Target, a flavin reductase from Thermoplasmata: MDKEALLKVTYGMYIVSSMKGQRMNGLVINTANQVTSKPACVSICINRENLTHEYIRDSGVFSISILKQETPLKFIGRWGFRSGRDIDKFEGTSYKTGKSGAPIVLDNALGYLDLKLLDHLSVGTHTIFVGEIMESEMMEDTAPLTYSYYRNIRGGRSSRYAPTYEE

Starting binder, an antibody Fv: VH: EVQLQQSGPELVKPGASVKISCKASGYDFTKYAMHWVKQSHGKSLEWVGYTDSDGGFIGYNQKFKSKATLTLDNSSRTAYMELRSLTSEDSAVYYCVRTAIRGGRTALAYWGQGTTLTVSS VL: DIKMTQSPSSMYASLGERVTITCKASQGIYIFLSWFQQKPGKSPKTLIYRADDLHDGVPSRFSGSGSGQDYSLTISSLEYEDMGIYYCLQNSKEPFTFGAGTKLELK

Co-folded model of the target and the binder:
Amino acid sequence: MDKEALLKVTYGMYIVSSMKGQRMNGLVINTANQVTSKPACVSICINRENLTHEYIRDSGVFSISILKQETPLKFIGRWGFRSGRDIDKFEGTSYKTGKSGAPIVLDNALGYLDLKLLDHLSVGTHTIFVGEIMESEMMEDTAPLTYSYYRNIRGGRSSRYAPTYEE
Amino acid sequence: EVQLQQSGPELVKPGASVKISCKASGYDFTKYAMHWVKQSHGKSLEWVGYTDSDGGFIGYNQKFKSKATLTLDNSSRTAYMELRSLTSEDSAVYYCVRTAIRGGRTALAYWGQGTTLTVSS
Amino acid sequence: DIKMTQSPSSMYASLGERVTITCKASQGIYIFLSWFQQKPGKSPKTLIYRADDLHDGVPSRFSGSGSGQDYSLTISSLEYEDMGIYYCLQNSKEPFTFGAGTKLELK
């Protein structure tokens, strides 16, 4: 396999959030893609070991916050490399509750999608969740953070749980 | 084609235990959660708890946590609810219910035919 | 626990009428609401989940609506087979709780 071709696949940077009862959690992902336009559906890919994976599967709802290009690396570190089993990521975070019931992170977001789960498919260590958009909003007209910009300009690293992880 | 076949009626004495079965067919048993619901005669329905084959999760209504034990047997495609220390208050029809979509607590959709439990002294 | 209050407790309606049954939650439950129909001596049958998602095989004359604490089930044109008791259920917060039911009878 020529891994250089795989490195040319492009991604954004997002916070995916969900809930289970009163508990909330989320994580940084780069693997969000629109699947259909009518109805508007989006897929995300999440490691089966992540707490938010459990929350999405149980509640059937999730949100996607679209990160701005200037998102601080410290913020990405908190949401991408800390476990919600160890810290409450929502403590001190600006968020709202979506129409679905999912929490929506507003910090460093230029917009968000509020989704209800349709189905999922597990492949090895990860699960692809497909959701239908219930509600969306643009909050700021600014450049989104791309994975390329994060890696190549900001000097960021992949989590060992990301599908884009290389040892 | 989704079918949930529950075990037959039970007549038991106070203090005994009973194990109600729910045999599934027409779908991949390992992919969907199973819920249990109690219906007392002339009363509304009460949620007992659930089991999710996809991940091994179990959840209980606290009201039933000391009364009910929920288990699964994937090889026989059967869910079980054991009720212990029976009293007349446990007399009811009990339903197993599969979820509409894959996920533990997403929505109740496919109901078994019910199992009537009568606890009589 | 979240209390689910259904209205009315019973009603009579004629064939072809538009029928609306309501369910009020004691706190916000978002989309986590379902509707069921139960006929005498039968198991409940799921009609609607996630407030407005029609379950497979349910006739399109049934629809759900609502958000927050206030939800409705509507039958656009009543048919003879629609007689029975209707229940709502919230699955937003454990324990999941049902309404007391609405009995729908033919006039």
């Amino acid at each position: 396999m020529d891994k250089e071709a795989l490195l040319k696949v492009t991604y954004g940077m997002y916070i995916v959030s969900s809930m289970k009862g009163q508990r909330m959690n989320g994580l940084v992902i780069n693997t969000a893609n629109q699947v259909t336009s009518k109805p508007a559906c989006v897929s995300i890919c999440i490691n089966r070991e992540n707490l938010t994976h459990e929350y999405i599967r149980d509640s059937g709802v999730f949100s996607i916050s679209i990160l701005k290009q200037e998102t601080p690396l410290k913020f990405i570190g908190r949401w991408g490399f800390r476990s919600g089993r160890d810290i409450d990521k929502f403590e001190g975070t600006s968020y709202k509750t979506g129409k679905s019931g999912a929490p929506i992170v507003l910090d460093n977001a230029l917009g968000y999608l509020d989704l209800k789960l349709l189905d999922h498919l597990s492949v090895g260590t990860h699960t692809i969740f497909v959701g239908e958009i219930m509600e969306s909003e643009m909050m700021e007209d600014t450049a989104p953070l791309t994975y390329s910009y994060y890696r190549n300009i900001r000097g960021g690293r992949s989590s060992r749980y990301a599908p884009t992880y290389e040892e | 084609e989704v079918q949930l076949q529950q075990s037959g009626p039970e007549l038991v004495k106070p203090g005994a235990s009973v194990k109600i079965s729910c045999k599934a067919s027409g779908y991949d048993f390992t992919k969907y959660a199973m819920h249990w619901v109690k219906q007392s005669h002339g009363k509304s329905l009460e949620w007992v708890g659930y089991t999710d084959s996809d991940g091994g999760f179990i959840g209980y209504n606290q009201k039933f946590k000391s009364k009910a034990t929920l288990t699964l047997d994937n090889s026989s495609r059967t869910a079980y609810m054991e009720l212990r220390s029976l009293t007349s208050e446990d007399s009811a029809v009990y339903y197993c219910v599969r979820t509409a979509i894959r996920g533990g607590r997403t929505a109740l959709a496919y109901w078994g035919q019910g199992t009537t439990l009568t606890v009589s002294s | 626990d979240i209390k689910m209050t259904q209205s009315p407790s019973s009603m009579y309606a004629s064939l072809g009428e538009r029928v609306t049954i309501t369910c009020k939650a004691s706190q916000g439950i978002y989309i986590f609401l379902s509707w069921f129909q139960q006929k005498p001596g039968k198991s409940p049958k799921t009609l609607i989940y996630r407030a407005d998602d029609l379950h497979d095989g349910v006739p399109s004359r049934f629809s759900g609506s609502g958000s927050g604490q206030d939800y409705s089930l509507t039958i656009s044109s009543l048919e003879y087979e629609d007689m029975g008791i209707y229940y709502c259920l919230q699955n937003s917060k454990e324990p999941f709780t049902f309404g007391a039911g609405t009995k729908l009878e033919l006039k």

The site spans a helix carrying Glu54, Arg57 and Asp58, strands carrying Met19, Val61 and Lys116 to His120, and a loop around Ser100. Binder residues are marked VH or VL, and unmarked residues are the target's. Numbering runs sequentially along each chain.

Every structure and effect on binding described here comes from computation, not experiment. Each step modifies the best design so far and is judged against it.

## Step 1: VL F32H and K93E

VL Phe32 rests on Met19 and Val61, while VL Lys93 grazes Gln22. With VL F32H and K93E, the binder is predicted to bind far less avidly. No reliable pose emerges, and the effects of the two changes cannot be separated here.

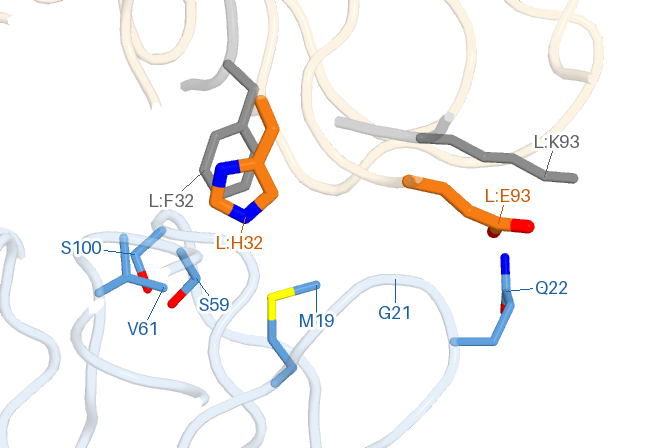
VL F32H and K93E near Met19, Gln22 and Val61, with old side chains gray, new ones orange and target residues blue. Throughout, dashed lines are the polar contacts of just the one model drawn; a bond that most other predictions lack is treated as absent in the text.

## Step 2: VL Y30G

VL Y30G removes a ring that lies against Thr97, Ser100 and Gly101. The predicted verdict on binding: greatly worsened. The variant finds no convincing pose, suggesting that the starting design relies on this packing.

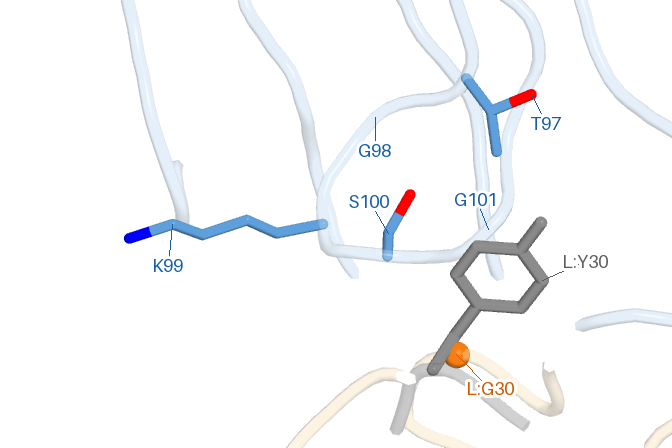
VL Y30G beside the target's Thr97 to Gly101.

## Step 3: VL F32H

VL F32H alone replaces the ring touching Met19 and Val61. I'd call it a heavy loser for predicted binding. The pose is uncertain; in this setting, a smaller, more polar ring may give up too much hydrophobic contact.

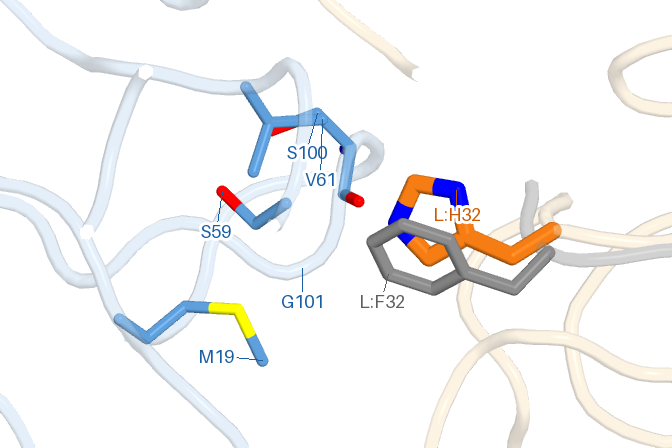
VL F32H laid onto the earlier pose, near Met19, Val61 and Ser100.

## Step 4: VH D28T, VL S92F and K93E

VH D28T and VL S92F alter residues without steady target contacts, and VL K93E alters one that brushes Gln22. Together they render the binder more potent in prediction, and all are carried forward.

VL Phe92 now covers Met19, Gly21 and Gln22, whereas VL Glu93 only brushes Gln22 and VH Thr28 has no steady partner. Elsewhere, VH Asp54 trades Arg57 for a salt bridge with Arg48, VH Ile101 meets Leu117 and Leu118, and VH Arg102 loses some contact with His120. The added aromatic packing is a plausible cause, though no change is isolated.

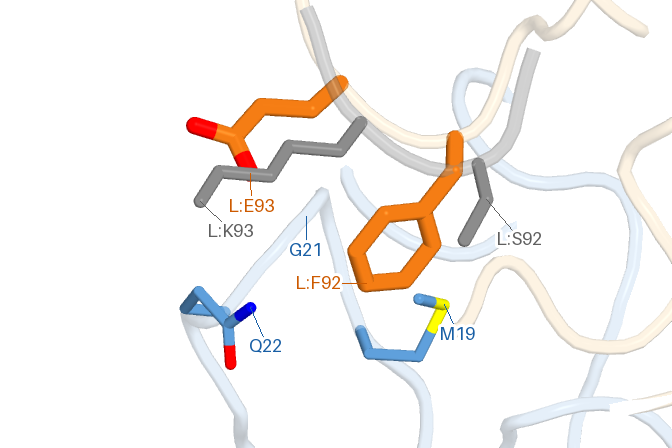
VL S92F and K93E beside Met19, Gly21 and Gln22.

## Step 5: VH R102D, VL F32W and F92D

VH Arg102 forms a salt bridge with Asp119, while VL Phe32 and VL Phe92 share Met19. With VH R102D, VL F32W and VL F92D, the predicted binder ranks far below the best design so far. No dependable pose remains. Repulsion from Asp119, a bulkier ring and a charge beside Met19 could each contribute.

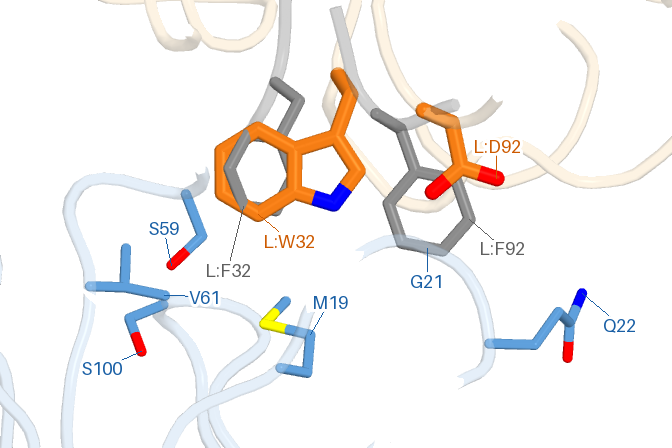
VL F32W and F92D near Met19, Gly21 and Val61.

## Step 6: VL F32K

VL F32K puts lysine where a ring contacts Met19, Ser59 and Val61. Against the target, this form is predicted to perform far worse than the best design so far. It has no settled pose, probably because a largely nonpolar patch compensates poorly for burying a charge.

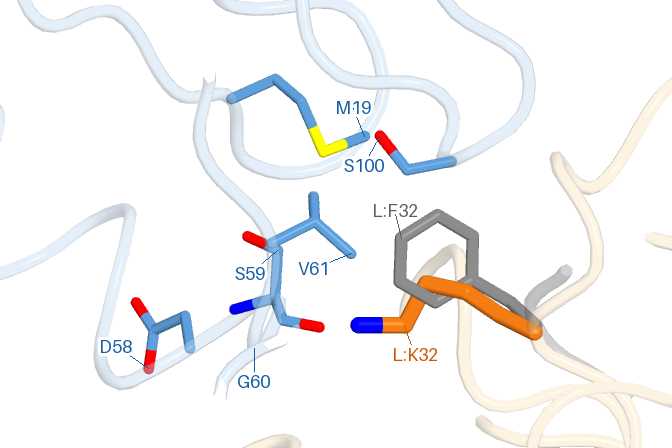
VL F32K laid onto the earlier pose, near Met19, Ser59 and Val61.

## Step 7: VL R50K

VL Arg50 hydrogen-bonds to the backbone of Gly60 and Leu117 and leans on Lys116. With VL R50K, the binder is expected to bind far less avidly. Its placement becomes unreliable. Positive charge alone seems insufficient: arginine's broad guanidinium group can bridge backbone carbonyls that lysine's single amine may not span.

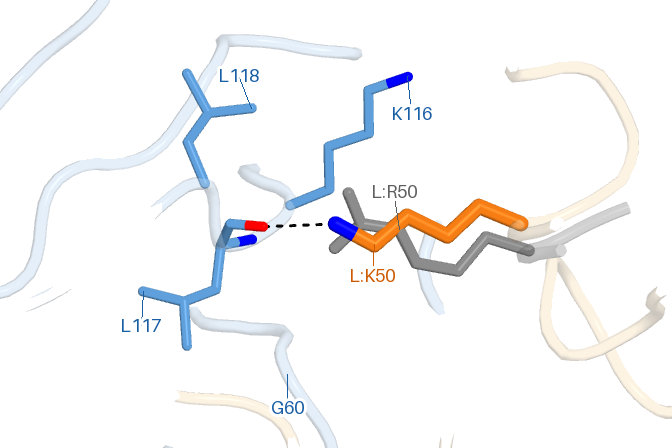
VL R50K beside Gly60, Lys116 and Leu117.

## Step 8: VH G103A and VL Y30G

VH G103A alters a glycine whose backbone bonds to Arg57 and His120, and VL Y30G removes the ring on Thr97, Ser100 and Gly101. The computed binding verdict: improved. Both changes stay.

Both new residues touch the target only lightly. However, VH Tyr50 gains a hydrogen bond to Asp58, VH Phe57 meets Glu54, and VH Arg102 bonds to the His120 backbone, while the step 4 contacts with Arg48, Leu117 and Leu118 disappear. The binder seems to reseat itself. VL Y30G was costly in step 2, so VH Ala103 or the step 4 changes presumably make the tyrosine dispensable.

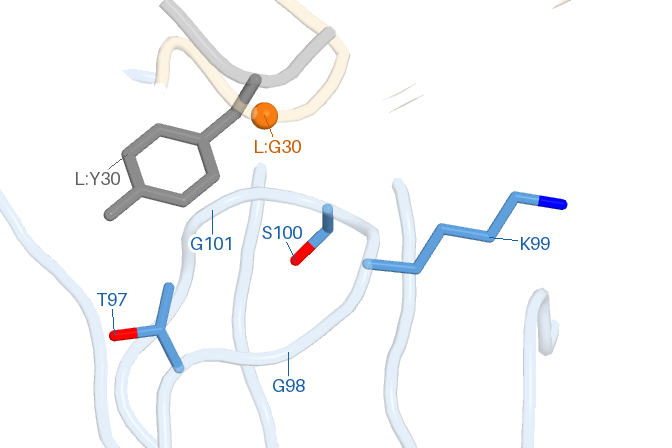
VL Y30G near Thr97, Lys99, Ser100 and Gly101.

## Step 9: VH D54Q and R105L

VH Asp54 forms a salt bridge with Arg57, and VH Arg105 forms one with Asp58, plus a backbone hydrogen bond. I'd call VH D54Q with R105L a loser for predicted binding.

VH Gln54 has no steady contact, while VH Leu105 makes backbone bonds with Arg57 and Asp58. Both salt bridges vanish, and VH Lys31 replaces VH Arg102 as the charged partner of Asp119. Poorer charge pairing along the helix probably explains the decline.

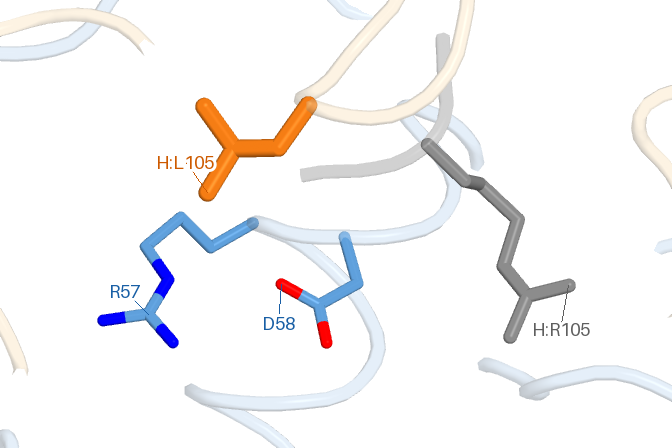
VH R105L beside Arg57 and Asp58, with the old binder laid onto the new pose.

## Step 10: VH F57L, VL F32Y and D53S

VH Phe57 lies on Glu54 and Arg57, VL Phe32 on Met19, Ser59 and Val61, and VL Asp53 pairs with Lys116. VH F57L, VL F32Y and VL D53S render the binder far less potent in prediction. Without a trustworthy pose, we cannot distinguish the costs of a lost ring, an added hydroxyl and a removed charge.

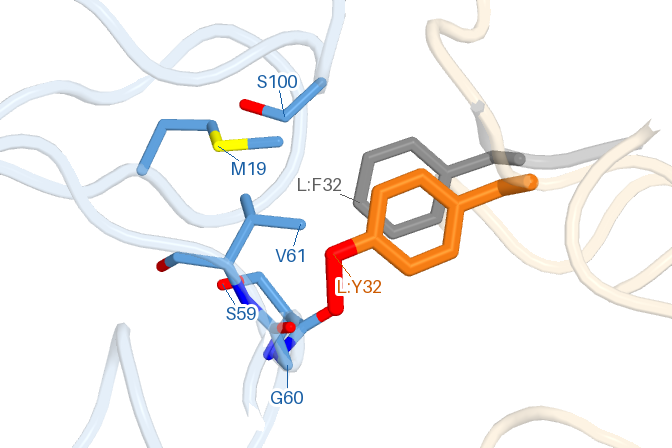
VL F32Y near Met19, Ser59 and Val61.

## Step 11: VH D52P, VL R50K and F92G

VH Asp52 pairs with Arg57, VL Arg50 bonds to Gly60 and Leu117, and VL Phe92 covers Met19 and Gly21. With VH D52P, VL R50K and VL F92G, predicted binding ranks far below that of the best design so far. No clear pose results. VL R50K was damaging alone and may suffice to explain this.

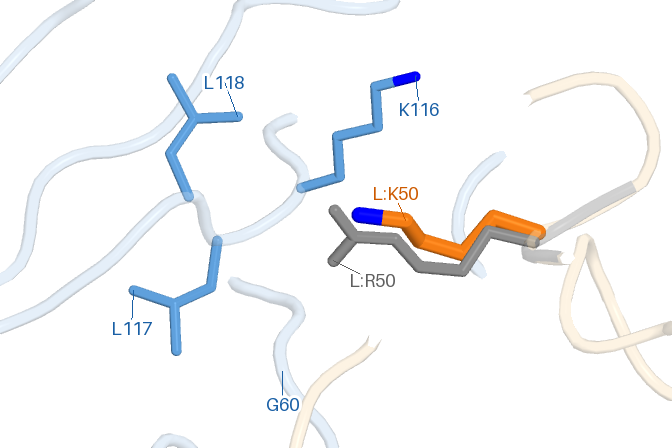
VL R50K laid onto the earlier pose, near Gly60, Lys116 and Leu117.

## Step 12: VH F57Y and R105K, VL F92L

VH F57Y alters the ring on Glu54 and Arg57, VH R105K the partner of Asp58, and VL F92L the ring on Met19 and Gly21. This form is computed to perform far worse against the target.

VH Tyr57 has no steady contact, and VL Leu92 scarcely reaches its patch. VH Lys105 keeps the backbone bond to Asp58 but lacks the salt bridge and sits near positive Arg57. VH Tyr50 also releases Asp58. These conservative changes apparently loosen several contacts at once.

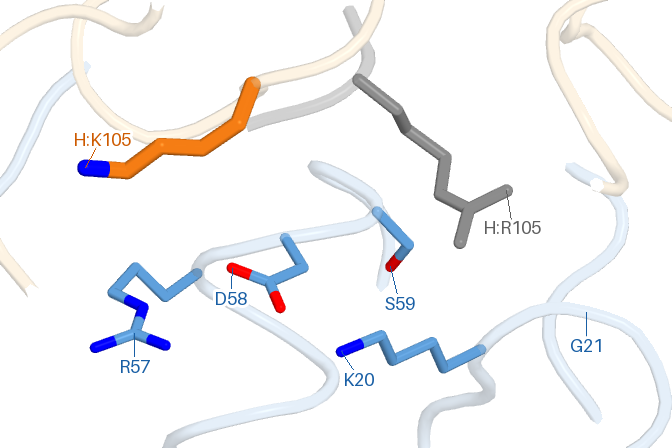
VH R105K near Lys20, Arg57 and Asp58.

## Step 13: VH G55K and A103Q, VL R50Y

VH Gly55 grazes Arg57, VH Ala103 skims the helix, Gly60 and Leu117, and VL Arg50 bonds to those last two residues. With VH G55K, VH A103Q and VL R50Y, the modelled binder binds far less avidly. The pose is unresolved. Losing the arginine's hydrogen bonds is a likely cause, and the larger VH side chains may add crowding.

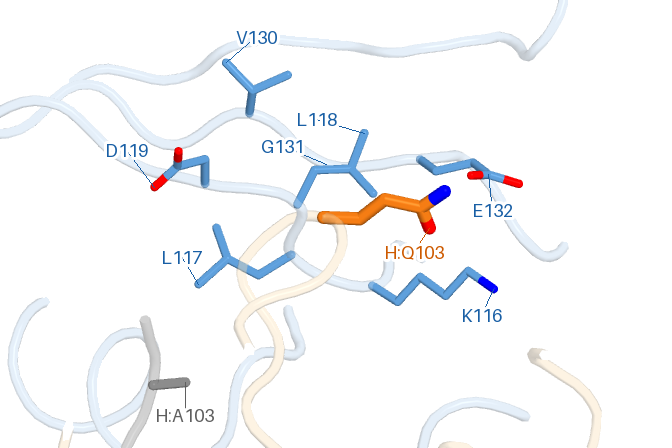
VH A103Q laid onto the earlier pose, near Lys116, Leu117 and Asp119.

## Step 14: VL F32H

VL F32H replaces the ring on Met19, Ser59 and Val61. The predicted verdict on binding: improved, so the change is kept.

VL His32 still contacts Met19 and Val61 and adds a hydrogen bond to the Ser100 backbone. VL Ile31 gains contact with Lys99, although VH Arg105 now lies near positive Lys20. The same change hurt in step 3. The changes retained since then, perhaps nearby VL Y30G, may let histidine both pack and donate a hydrogen bond.

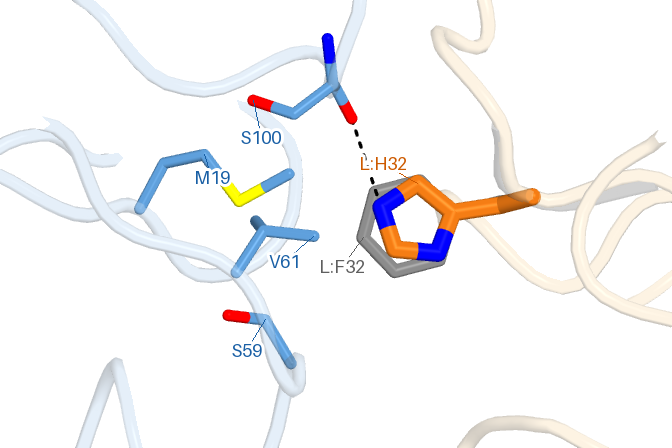
VL F32H beside Met19, Val61 and Ser100.

## Step 15: VL R50W

VL Arg50 lies along Lys116 and bonds to the Leu117 backbone. I'd call VL R50W a heavy loser for computed binding. No credible pose appears; the rigid indole probably cannot reproduce arginine's reach and bonding geometry.

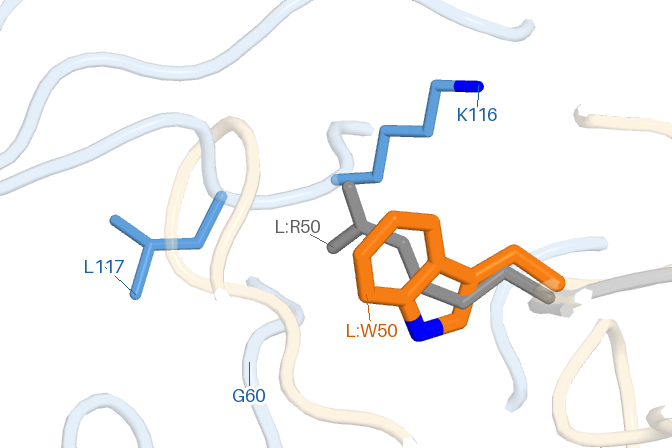
VL R50W laid onto the earlier pose, near Gly60, Lys116 and Leu117.

## Step 16: VH A103G, R105F and T106M

VH Ala103 and VH Thr106 lightly touch the helix, while VH Arg105 pairs with Asp58 and presses on Ser59. VH A103G, R105F and T106M are predicted to render the binder far less potent. The pose is indeterminate, so the lost charge and added bulk are only suspects.

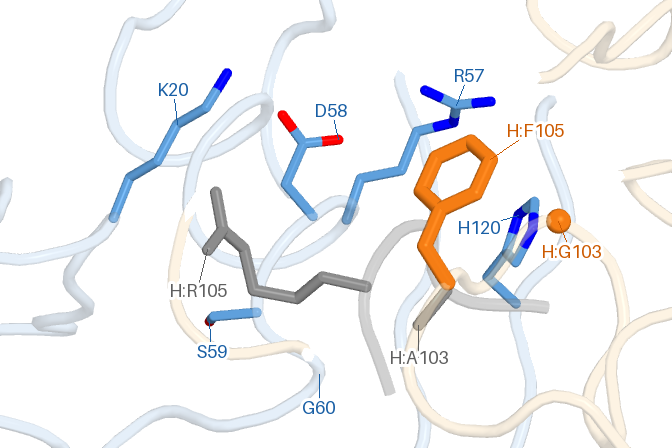
VH R105F and A103G near Arg57, Asp58 and Ser59.

## Step 17: VH F57Y and VL I31V

VH Phe57 covers Glu54, Arg57 and Asp58, and VL Ile31 contacts Val61, Lys99, Ser100, Lys116 and Met134. With VH F57Y and VL I31V, the predicted binder ranks far below the best design so far.

VH Tyr57 again lacks steady contact, and VL Val31 retains only Ser100 and Met134. VH Arg102 loses contacts with His120, though VH Asp54 gains a salt bridge with Arg48. Reduced packing at either changed position could be responsible.

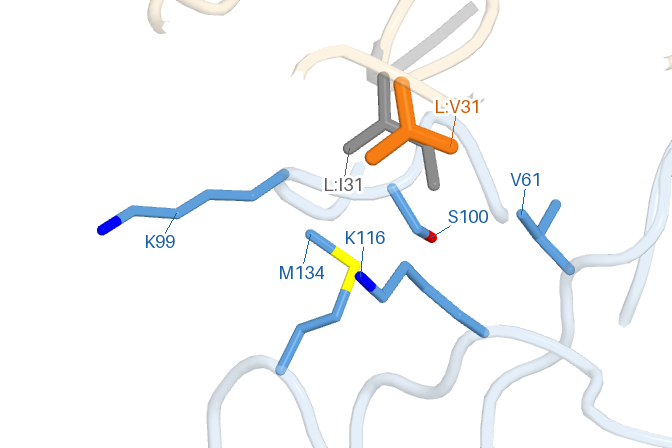
VL I31V among Val61, Lys99, Ser100, Lys116 and Met134.

## What this target wants

The best design overall comes from step 14: VH: EVQLQQSGPELVKPGASVKISCKASGYTFTKYAMHWVKQSHGKSLEWVGYTDSDGGFIGYNQKFKSKATLTLDNSSRTAYMELRSLTSEDSAVYYCVRTAIRAGRTALAYWGQGTTLTVSS VL: DIKMTQSPSSMYASLGERVTITCKASQGIGIHLSWFQQKPGKSPKTLIYRADDLHDGVPSRFSGSGSGQDYSLTISSLEYEDMGIYYCLQNFEEPFTFGAGTKLELK

It carries VH D28T and G103A with VL Y30G, F32H, S92F and K93E. Its predicted binding is far better than the starting design's, and its interface is modelled with confidence.

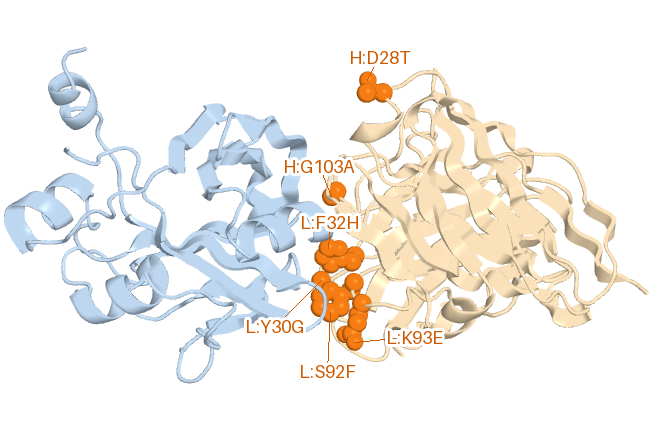
The whole final complex, with the target pale blue, the binder pale orange and side chains that differ from the start as orange spheres.

Along the helix, the predictions favor complementary charges and aromatic packing: VH Asp54 for Arg57, VH Arg105 and a hydrogen bond from VH Tyr50 for Asp58, and VH Phe57 across the surface. VH Gly104 adds backbone bonds. Along the strand, they favor VH Arg102 at Asp119 and His120, VL Asp53 at Lys116, and especially VL Arg50 at the Leu117 backbone.

Around Met19, Val61 and Met134, they favor uncharged packing from VL Ile31, VL Phe92 and a modest ring at VL position 32. Histidine there, like glycine at VL position 30, is favored only alongside other changes.

The predictions argue against replacing VL Arg50 or putting lysine at VL position 32. Replacing VH Phe57, VH Arg105 or VL Phe92 also looks unfavorable, although that evidence comes only from combined changes.